The surface this nanobody covers on its target, a MerR family transcriptional regulator from Bacillota, is made of short stretches of helix and the loops beside them. It mixes aromatic and aliphatic side chains with charges of both signs.

Target sequence: MENNVQTHLTSGQFAKVMGVSKDTLFHYDRLGILSPEFKAENGYRYYSINQIDVFKVISILKELEIPLKEIKEYLNKRSPHELIVLLEKEEAMLNSKIKQLQKMKSIISEKKRITQAATEIISTDIIIETDCQAKCDSSCVKDS

Starting nanobody: EVQLVESGGGLVQAGGSLRLSCVASGIIRSNAAIAWYRQPPGNERDWVATIDNDDTFYADSVKGRFTVSRDNAKNTLYLQMNSLEPEDTATYYCWDLRRDIWGQGTLVTVSS

This is the structural model for those sequences.
């Protein structure tokens, strides 16, 4: 007698459960990232329930913008060490980008500080000249 | 919102070359996974090539003849098709895998 526990889903059912299009599943199969467990003679593709967790991992790694090639390499080995290596590489790339952005921010901040100081000097000179002109009707001497 | 527009399709003689473009209305990031698919008349959609970052992938039927590339300055992806054969006749689509967005397609006809 057939087991009451469902162990496999068609591509349509799997896509619906995961909230994606069948085109996404077919593309993952084409790239060798995630393939159906078997393909029936009529062309239907069947995924196992165990592949739900694999798909969730792929989705997380894709949201982290990890390249598909690196995701494929991790899934082929499926070891904690390989996942750590992958995440360390991504973290290093992000740290390098953060460093670049911090450098750009510093340049902008310095330019802003210099420009603000120049504006304040101009305004101060105008105020000083105006005050001296009003007091120079009273014999004001301007220091240099 | 990203939208994809293909262009560069047309009629070409067998053995000829054609270059397709895929332009995004938004910014295509350098790490985006973008694929080219084609649909021959009366057939299902078939994968052609994918570019993800600097990595490229090709269907066996087009290896050595087709090249996919990206120009980030123009926010454009290209599919260079060389040594075209009548079997390459199809509507060609680009697809943003992450956003699940398809272009509307550009028709390529390869005559004998």

All structures and binding outcomes here are computed, and none has been measured. Residues are numbered sequentially along each chain, without an antibody numbering scheme.

In the starting model, the binder's Y37, W47, T50, W95 and L97 surround the target's H27. The binder's D46 pairs with the target's R30, while parts of all three CDRs meet the target stretch from K62 to L68. Each step mutates the current lead and is compared with it. Mutated positions always belong to the binder.

## Step 1: N53R

N53, in CDR2, only grazes the target's P67. Per the model, N53R probably boosts affinity, and the variant becomes the current lead.

The arginine forms a salt bridge with the target's E90, hydrogen-bonds to the E65 backbone and rests against P67 and M93. Its longer reach likely outweighs the loss of the salt bridge between the binder's R29 and E65.

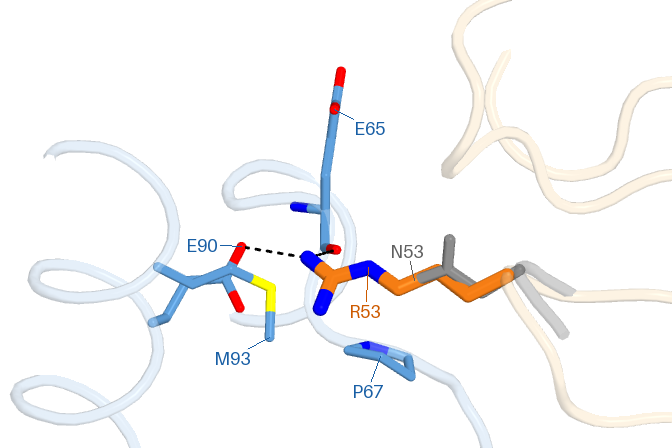
N53R near the target's E65, P67, E90 and M93, with the old side chain gray, the new one orange and target residues blue. Throughout, dashed lines are the polar contacts of just the one model drawn; the discussion ignores those that don't recur across predictions.

## Step 2: L97M+R98N

In CDR3, L97 lies against the target's H27, Y28 and L68, while R98 contacts K62 and E65 and hydrogen-bonds to the backbone of K62 and I66. The predicted outcome is no real change in binding, so the lead stays.

Methionine keeps the leucine's partners, but asparagine only brushes K62. The binder's R29 regains its salt bridge with E65, which may offset the loss.

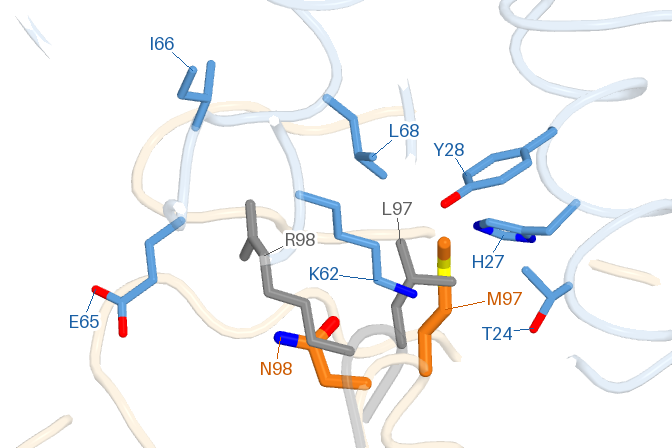
L97M+R98N with the target's H27, Y28, K62, E65, I66 and L68.

## Step 3: R53F+L97M

R53 reaches the target's E65, P67, E90 and M93, and L97 touches H27, Y28 and L68. The binder with R53F+L97M is predicted to outbind the current lead and replaces it.

F53 lies against E65 and P67, and M97 keeps H27 and Y28. An aromatic ring against proline may be worth more than an exposed salt bridge, though the mutations share the credit.

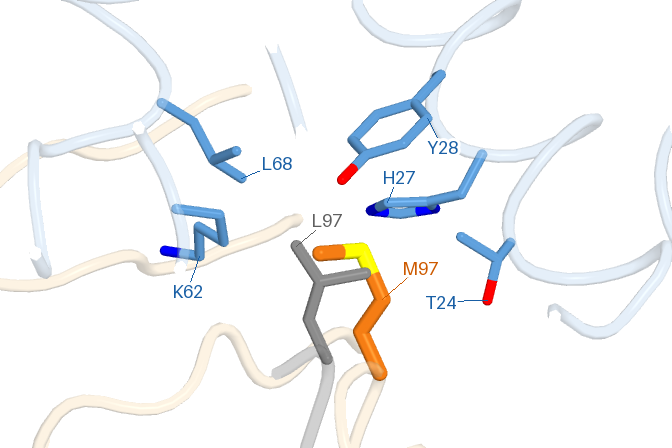
L97M with the target's T24, H27, Y28, K62 and L68.

## Step 4: F53R+D54G

F53 covers the target's E65 and P67, and its neighbor D54 has no lasting target contact. Per the model, this pair probably lowers affinity, and it is dropped.

Arginine recovers its earlier contacts, including the E90 salt bridge, while glycine stays clear of the target. Losing the ring or loosening CDR2 with glycine could each explain the decline.

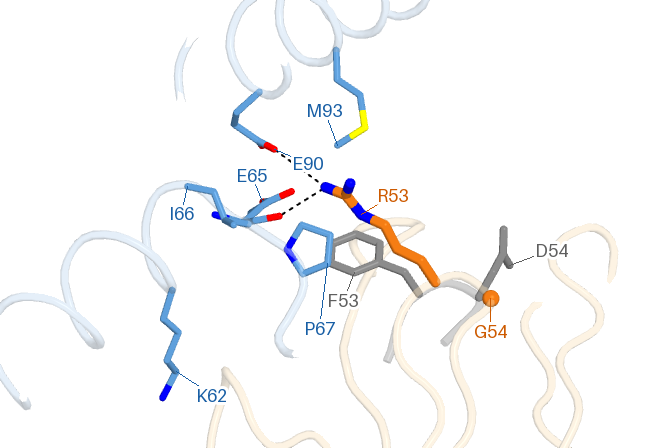
F53R+D54G with the target's E65, P67, E90 and M93.

## Step 5: T50P+D100G

T50 sits against the target's H27 and hydrogen-bonds to it, while D100 lies near the like-charged D23. The predicted outcome is a large loss of binding, and the lead is unchanged.

The model cannot place this variant reliably. Proline removes the hydroxyl at position 50 and may distort the strand, while glycine could slacken CDR3.

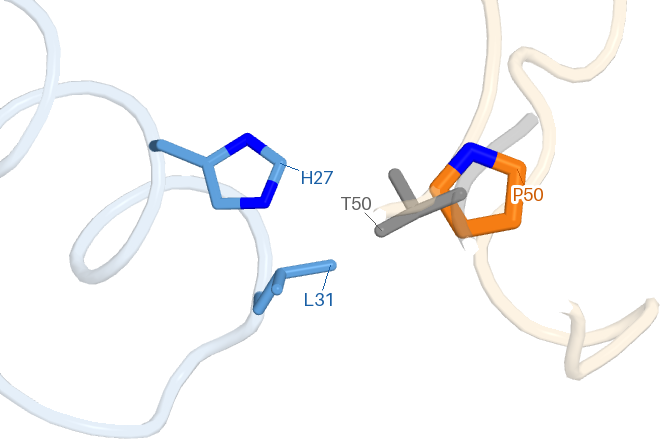
T50P with the target's H27 and L31.

## Step 6: T50Y+F57Y

T50 is again a hydrogen-bond partner of the target's H27, and F57 rests on L31 and K69. The binder with both tyrosines is predicted to fall far short of the current lead and is set aside.

Y50 reaches H27, L31 and L68 but makes no hydrogen bond to H27, and Y57 only skims K69. The binder's Y37 loses H27, and its D46 loses R30. The bulk at position 50 plausibly pushes the framework off this helix.

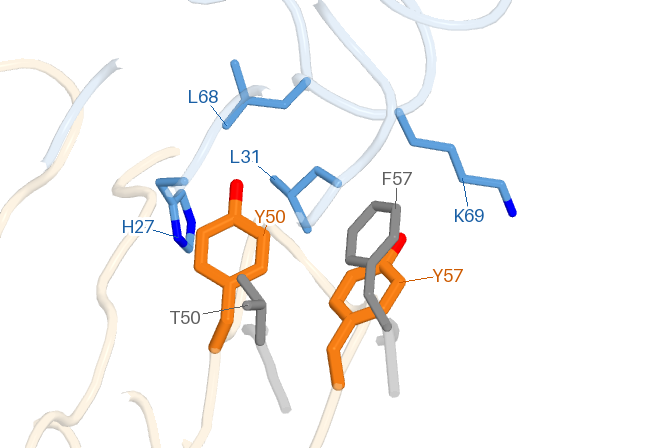
T50Y+F57Y with the target's H27, L31, L68 and K69.

## Step 7: A33P+R98N

A33, in CDR1, has marginal contact with the target's L68, and R98 now forms a salt bridge with E63. Per the model, A33P+R98N probably raises affinity, and both mutations are carried forward.

Proline settles against L68, and asparagine hydrogen-bonds to K62. The proline may fill a hydrophobic gap and stiffen the loop, while a neutral amide suits a neighboring lysine. Neither is tested alone.

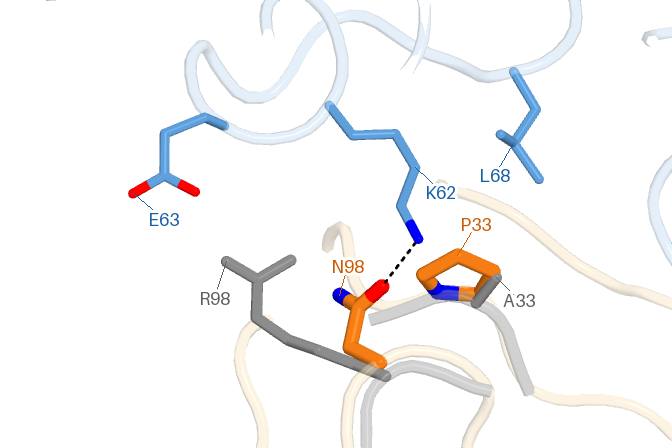
A33P+R98N with the target's K62, E63 and L68.

## Step 8: F53R+D55G

F53 lies over the target's E65 and P67, and D55 leans on K69. The predicted outcome is a large loss of binding, so the lead stands.

R53 touches P67 and bonds to the E65 backbone, this time without the E90 salt bridge. G55 nearly loses K69, and the binder's D54 comes close to the like-charged E70. A rearranged CDR2 with poorer charge matching is a likely cause.

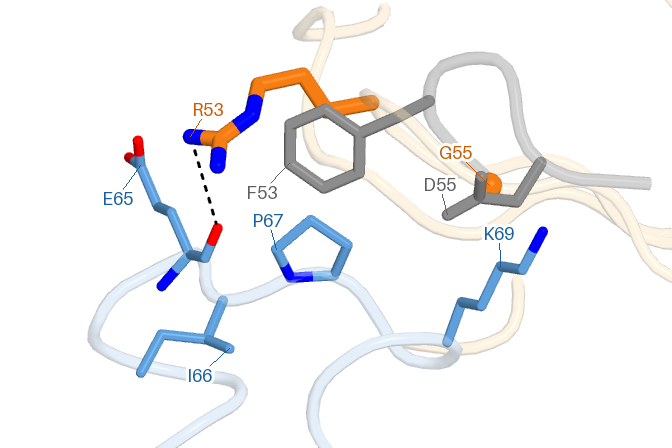
F53R+D55G with the target's E65, I66, P67 and K69.

## Step 9: F53R+F57M

These two phenylalanines cover the target's E65 and P67, and its L31 and K69, respectively. The binder with F53R+F57M is expected to underperform the current lead and is not kept.

R53 pairs with E90, and M57 retains both partners. However, the binder's D52 no longer nestles against L68, and its M97 leaves H27. The rings may help seat their neighbors.

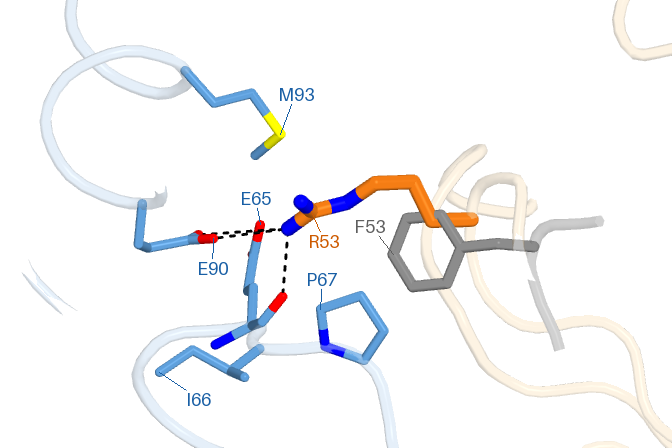
F53R with the target's E65, P67, E90 and M93.

## Step 10: D52N+F57M

D52 touches the target's L68 and hydrogen-bonds to its backbone, while F57 meets L31 and K69. Per the model, this pair probably weakens binding sharply, and the lead remains.

No dependable binding geometry emerges. F57M was part of a milder loss in step 9, so suspicion falls on D52N, whose neutral amide would accept a backbone hydrogen bond less strongly than a carboxylate.

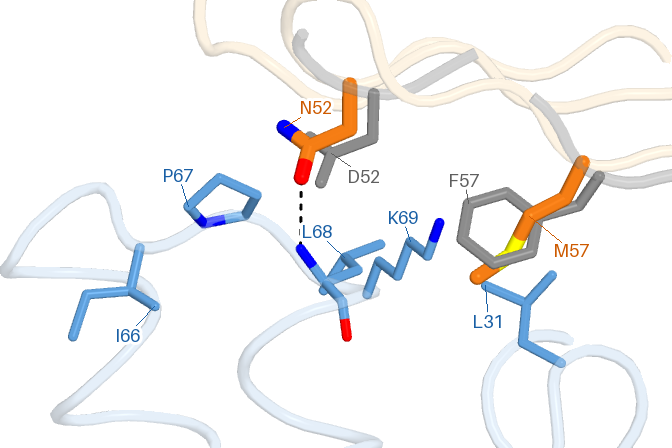
D52N+F57M with the target's L31, P67, L68 and K69.

## Step 11: N98F+D100E

N98 hydrogen-bonds to the target's K62, and D100 sits close to the negative D23. The predicted outcome is essentially unchanged binding, and neither mutation is adopted.

F98 trades the hydrogen bond for nonpolar contact with K62. The longer E100 bonds to T24 and to the side chain and backbone of S21. A gain at one position may cancel a loss at the other.

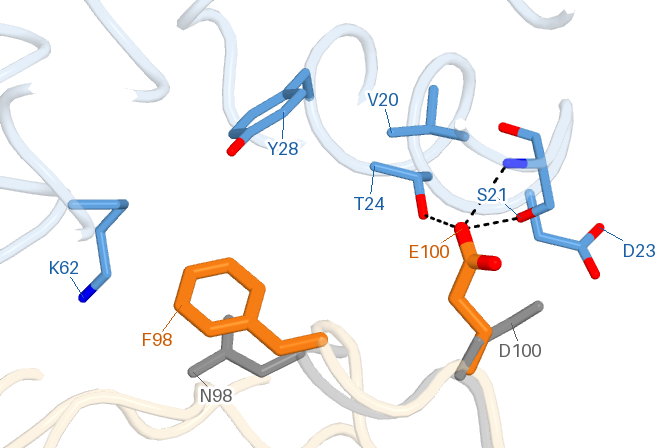
N98F+D100E with the target's S21, D23, T24 and K62.

## Step 12: A35T+W95F

A35 just reaches the target's H27, and W95 spans D23, T24 and H27. The binder with A35T+W95F is predicted to trail the current lead by a wide margin and is discarded.

Its placement on the target is uncertain. A smaller ring could leave a gap against the helix, and threonine could crowd the space beside H27.

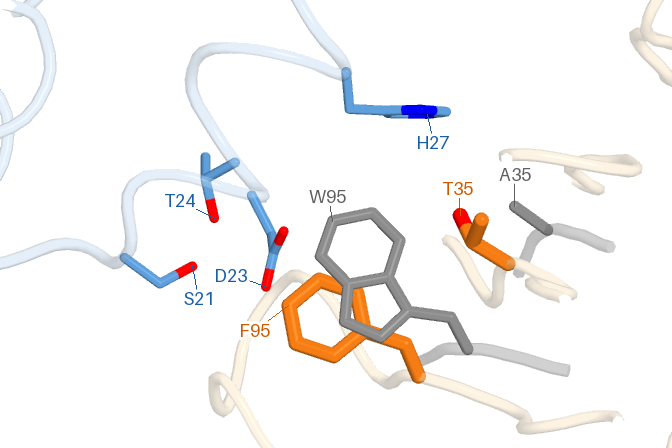
A35T+W95F with the target's D23, T24 and H27.

## Step 13: D52W+F53I

D52 holds the backbone of the target's L68, and F53 covers E65 and P67. Per the model, D52W+F53I probably cuts affinity severely, so the lead is retained.

The modelled complex is too uncertain to read contacts from. Tryptophan cannot mimic a small hydrogen-bond acceptor, and isoleucine gives up the flat ring, so either could contribute.

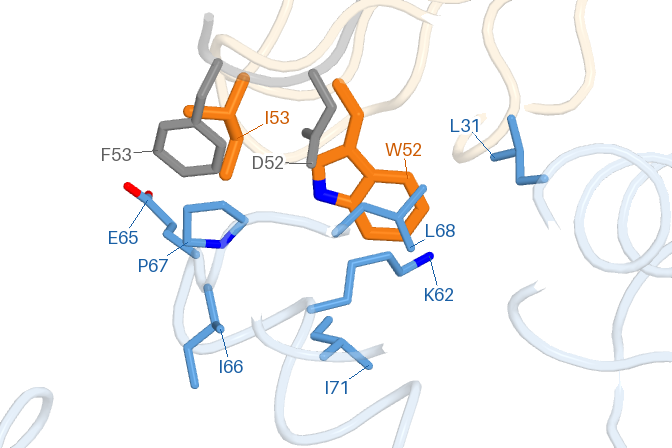
D52W+F53I with the target's E65, P67 and L68.

## Step 14: S30P+D100E

S30, in CDR1, makes no persistent target contact, and D100 still lies near the target's D23. The predicted outcome is a gain in binding, and this variant becomes the current lead.

E100 again bonds to S21 and T24, and its extra length apparently takes the charge away from D23 toward hydrogen-bond donors. P30 stays off the target but might steady CDR1. Their separate contributions are unknown.

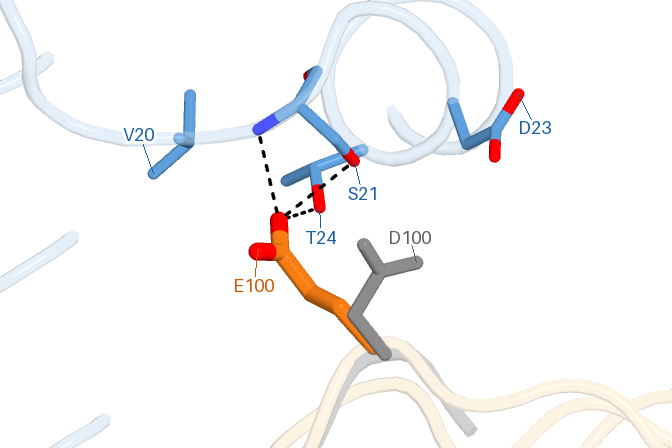
D100E with the target's V20, S21, D23 and T24.

## Step 15: F57R+E100M

F57 rests on the target's L31 and K69, and E100 bonds to S21 and T24. The binder with F57R+E100M is expected to bind far more weakly than the current lead and is rejected.

The model finds no convincing way to dock it. Arginine would bring positive charge beside K69, and methionine cannot reproduce the glutamate's hydrogen bonds.

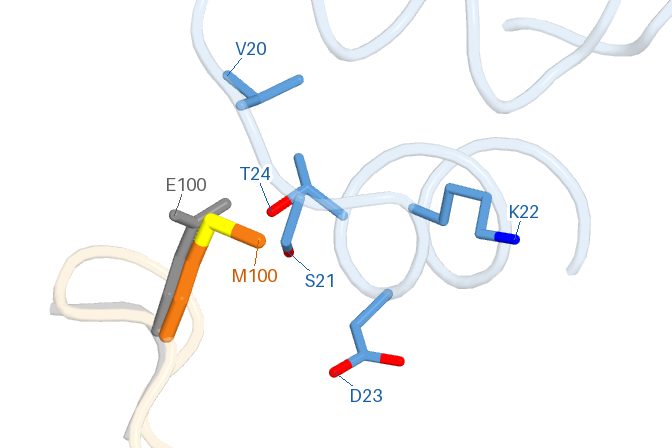
E100M, laid onto the earlier design's pose, with the target's S21, D23 and T24.

## Step 16: D52Y+A59G

D52 bonds to the backbone of the target's L68, whereas A59 has no regular target partner. Per the model, this pair probably reduces affinity greatly, and the lead holds.

There is no trustworthy pose to inspect. Replacing the aspartate with a bulky ring seems the likelier cause, although an indirect effect of glycine cannot be excluded.

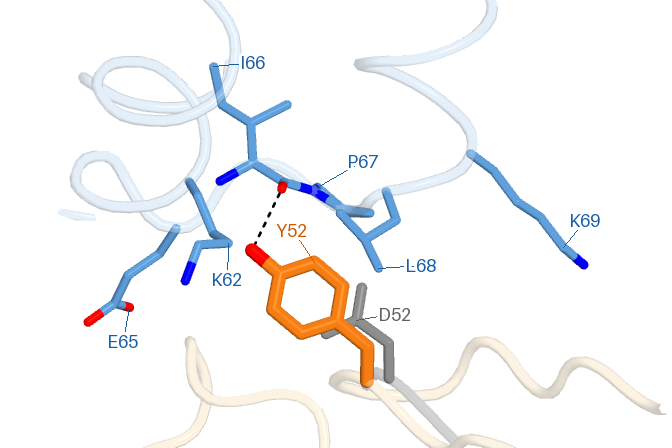
D52Y with the target's I66, P67, L68 and K69.

## Step 17: F53W

F53 lies against the target's E65 and P67. The predicted outcome of F53W is no appreciable change in binding, so phenylalanine stays.

Tryptophan keeps the contact with P67 and hydrogen-bonds to the E65 backbone. This site appears to accept either aromatic ring, with no clear reward for the added bond.

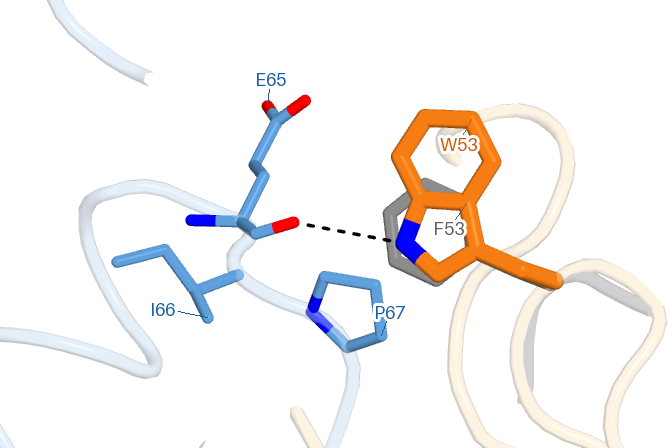
F53W with the target's E65, I66 and P67.

## Step 18: D52E

D52 touches the target's L68 and bonds to its backbone. The binder with D52E is predicted to underperform the current lead badly and is not taken forward.

Glutamate keeps both interactions and adds contact with P67, while the binder's F53 loses E65. These changes hardly explain so large a drop. The extra methylene may strain CDR2, which would mean that length matters here even when charge is preserved.

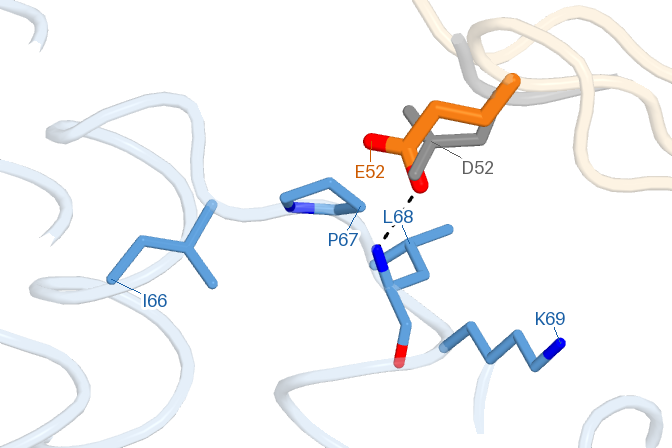
D52E with the target's I66, P67, L68 and K69.

## The final design

The best design is the lead from step 14, which differs from the start by S30P+A33P+N53F+L97M+R98N+D100E. It is predicted to bind far better than the starting nanobody, and its interface is modelled with confidence.

Final sequence: EVQLVESGGGLVQAGGSLRLSCVASGIIRPNAPIAWYRQPPGNERDWVATIDFDDTFYADSVKGRFTVSRDNAKNTLYLQMNSLEPEDTATYYCWDMNREIWGQGTLVTVSS

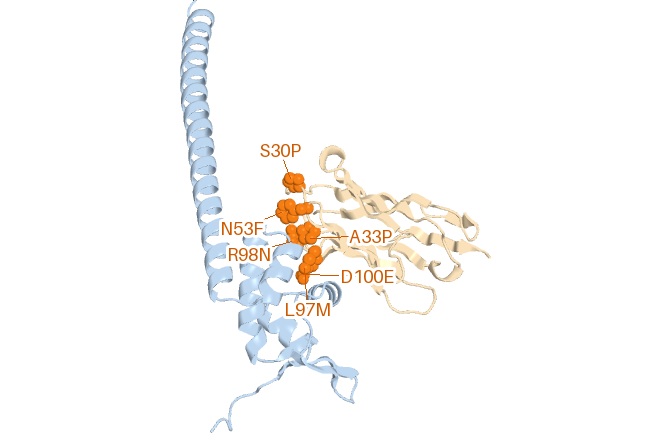
The whole final complex, with the target pale blue, the binder pale orange and side chains that differ from the start as orange spheres.

## What the predictions favor

The target's helix around H27 carries the center of the interface. The predictions favor keeping the binder's Y37 and T50 as hydrogen-bond partners for H27, with W47, W95 and M97 providing broad nonpolar cover and D46 pairing with the target's R30.

Along the target's E65 to K69, they favor a short carboxylate at binder position 52 for the L68 backbone and phenylalanine or tryptophan at 53 over P67. The binder's D55 lies against K69, F57 bridges L31 and K69, and R29 pairs with E65. Asparagine at 98 for the target's K62, glutamate at 100 for S21 and T24, and prolines at 30 and 33 are also favored, though each arrived with a second mutation.

Above all, avoid replacing D52: every variant that does so is predicted to bind far worse, even with glutamate alone. Changes at T50, F57 and W95, and glycines in CDR2 or CDR3, also accompany predicted losses, but only in pairs, so that evidence is weaker. Finally, extra polar contacts are no guarantee of better predicted binding, as arginine and tryptophan at position 53 illustrate.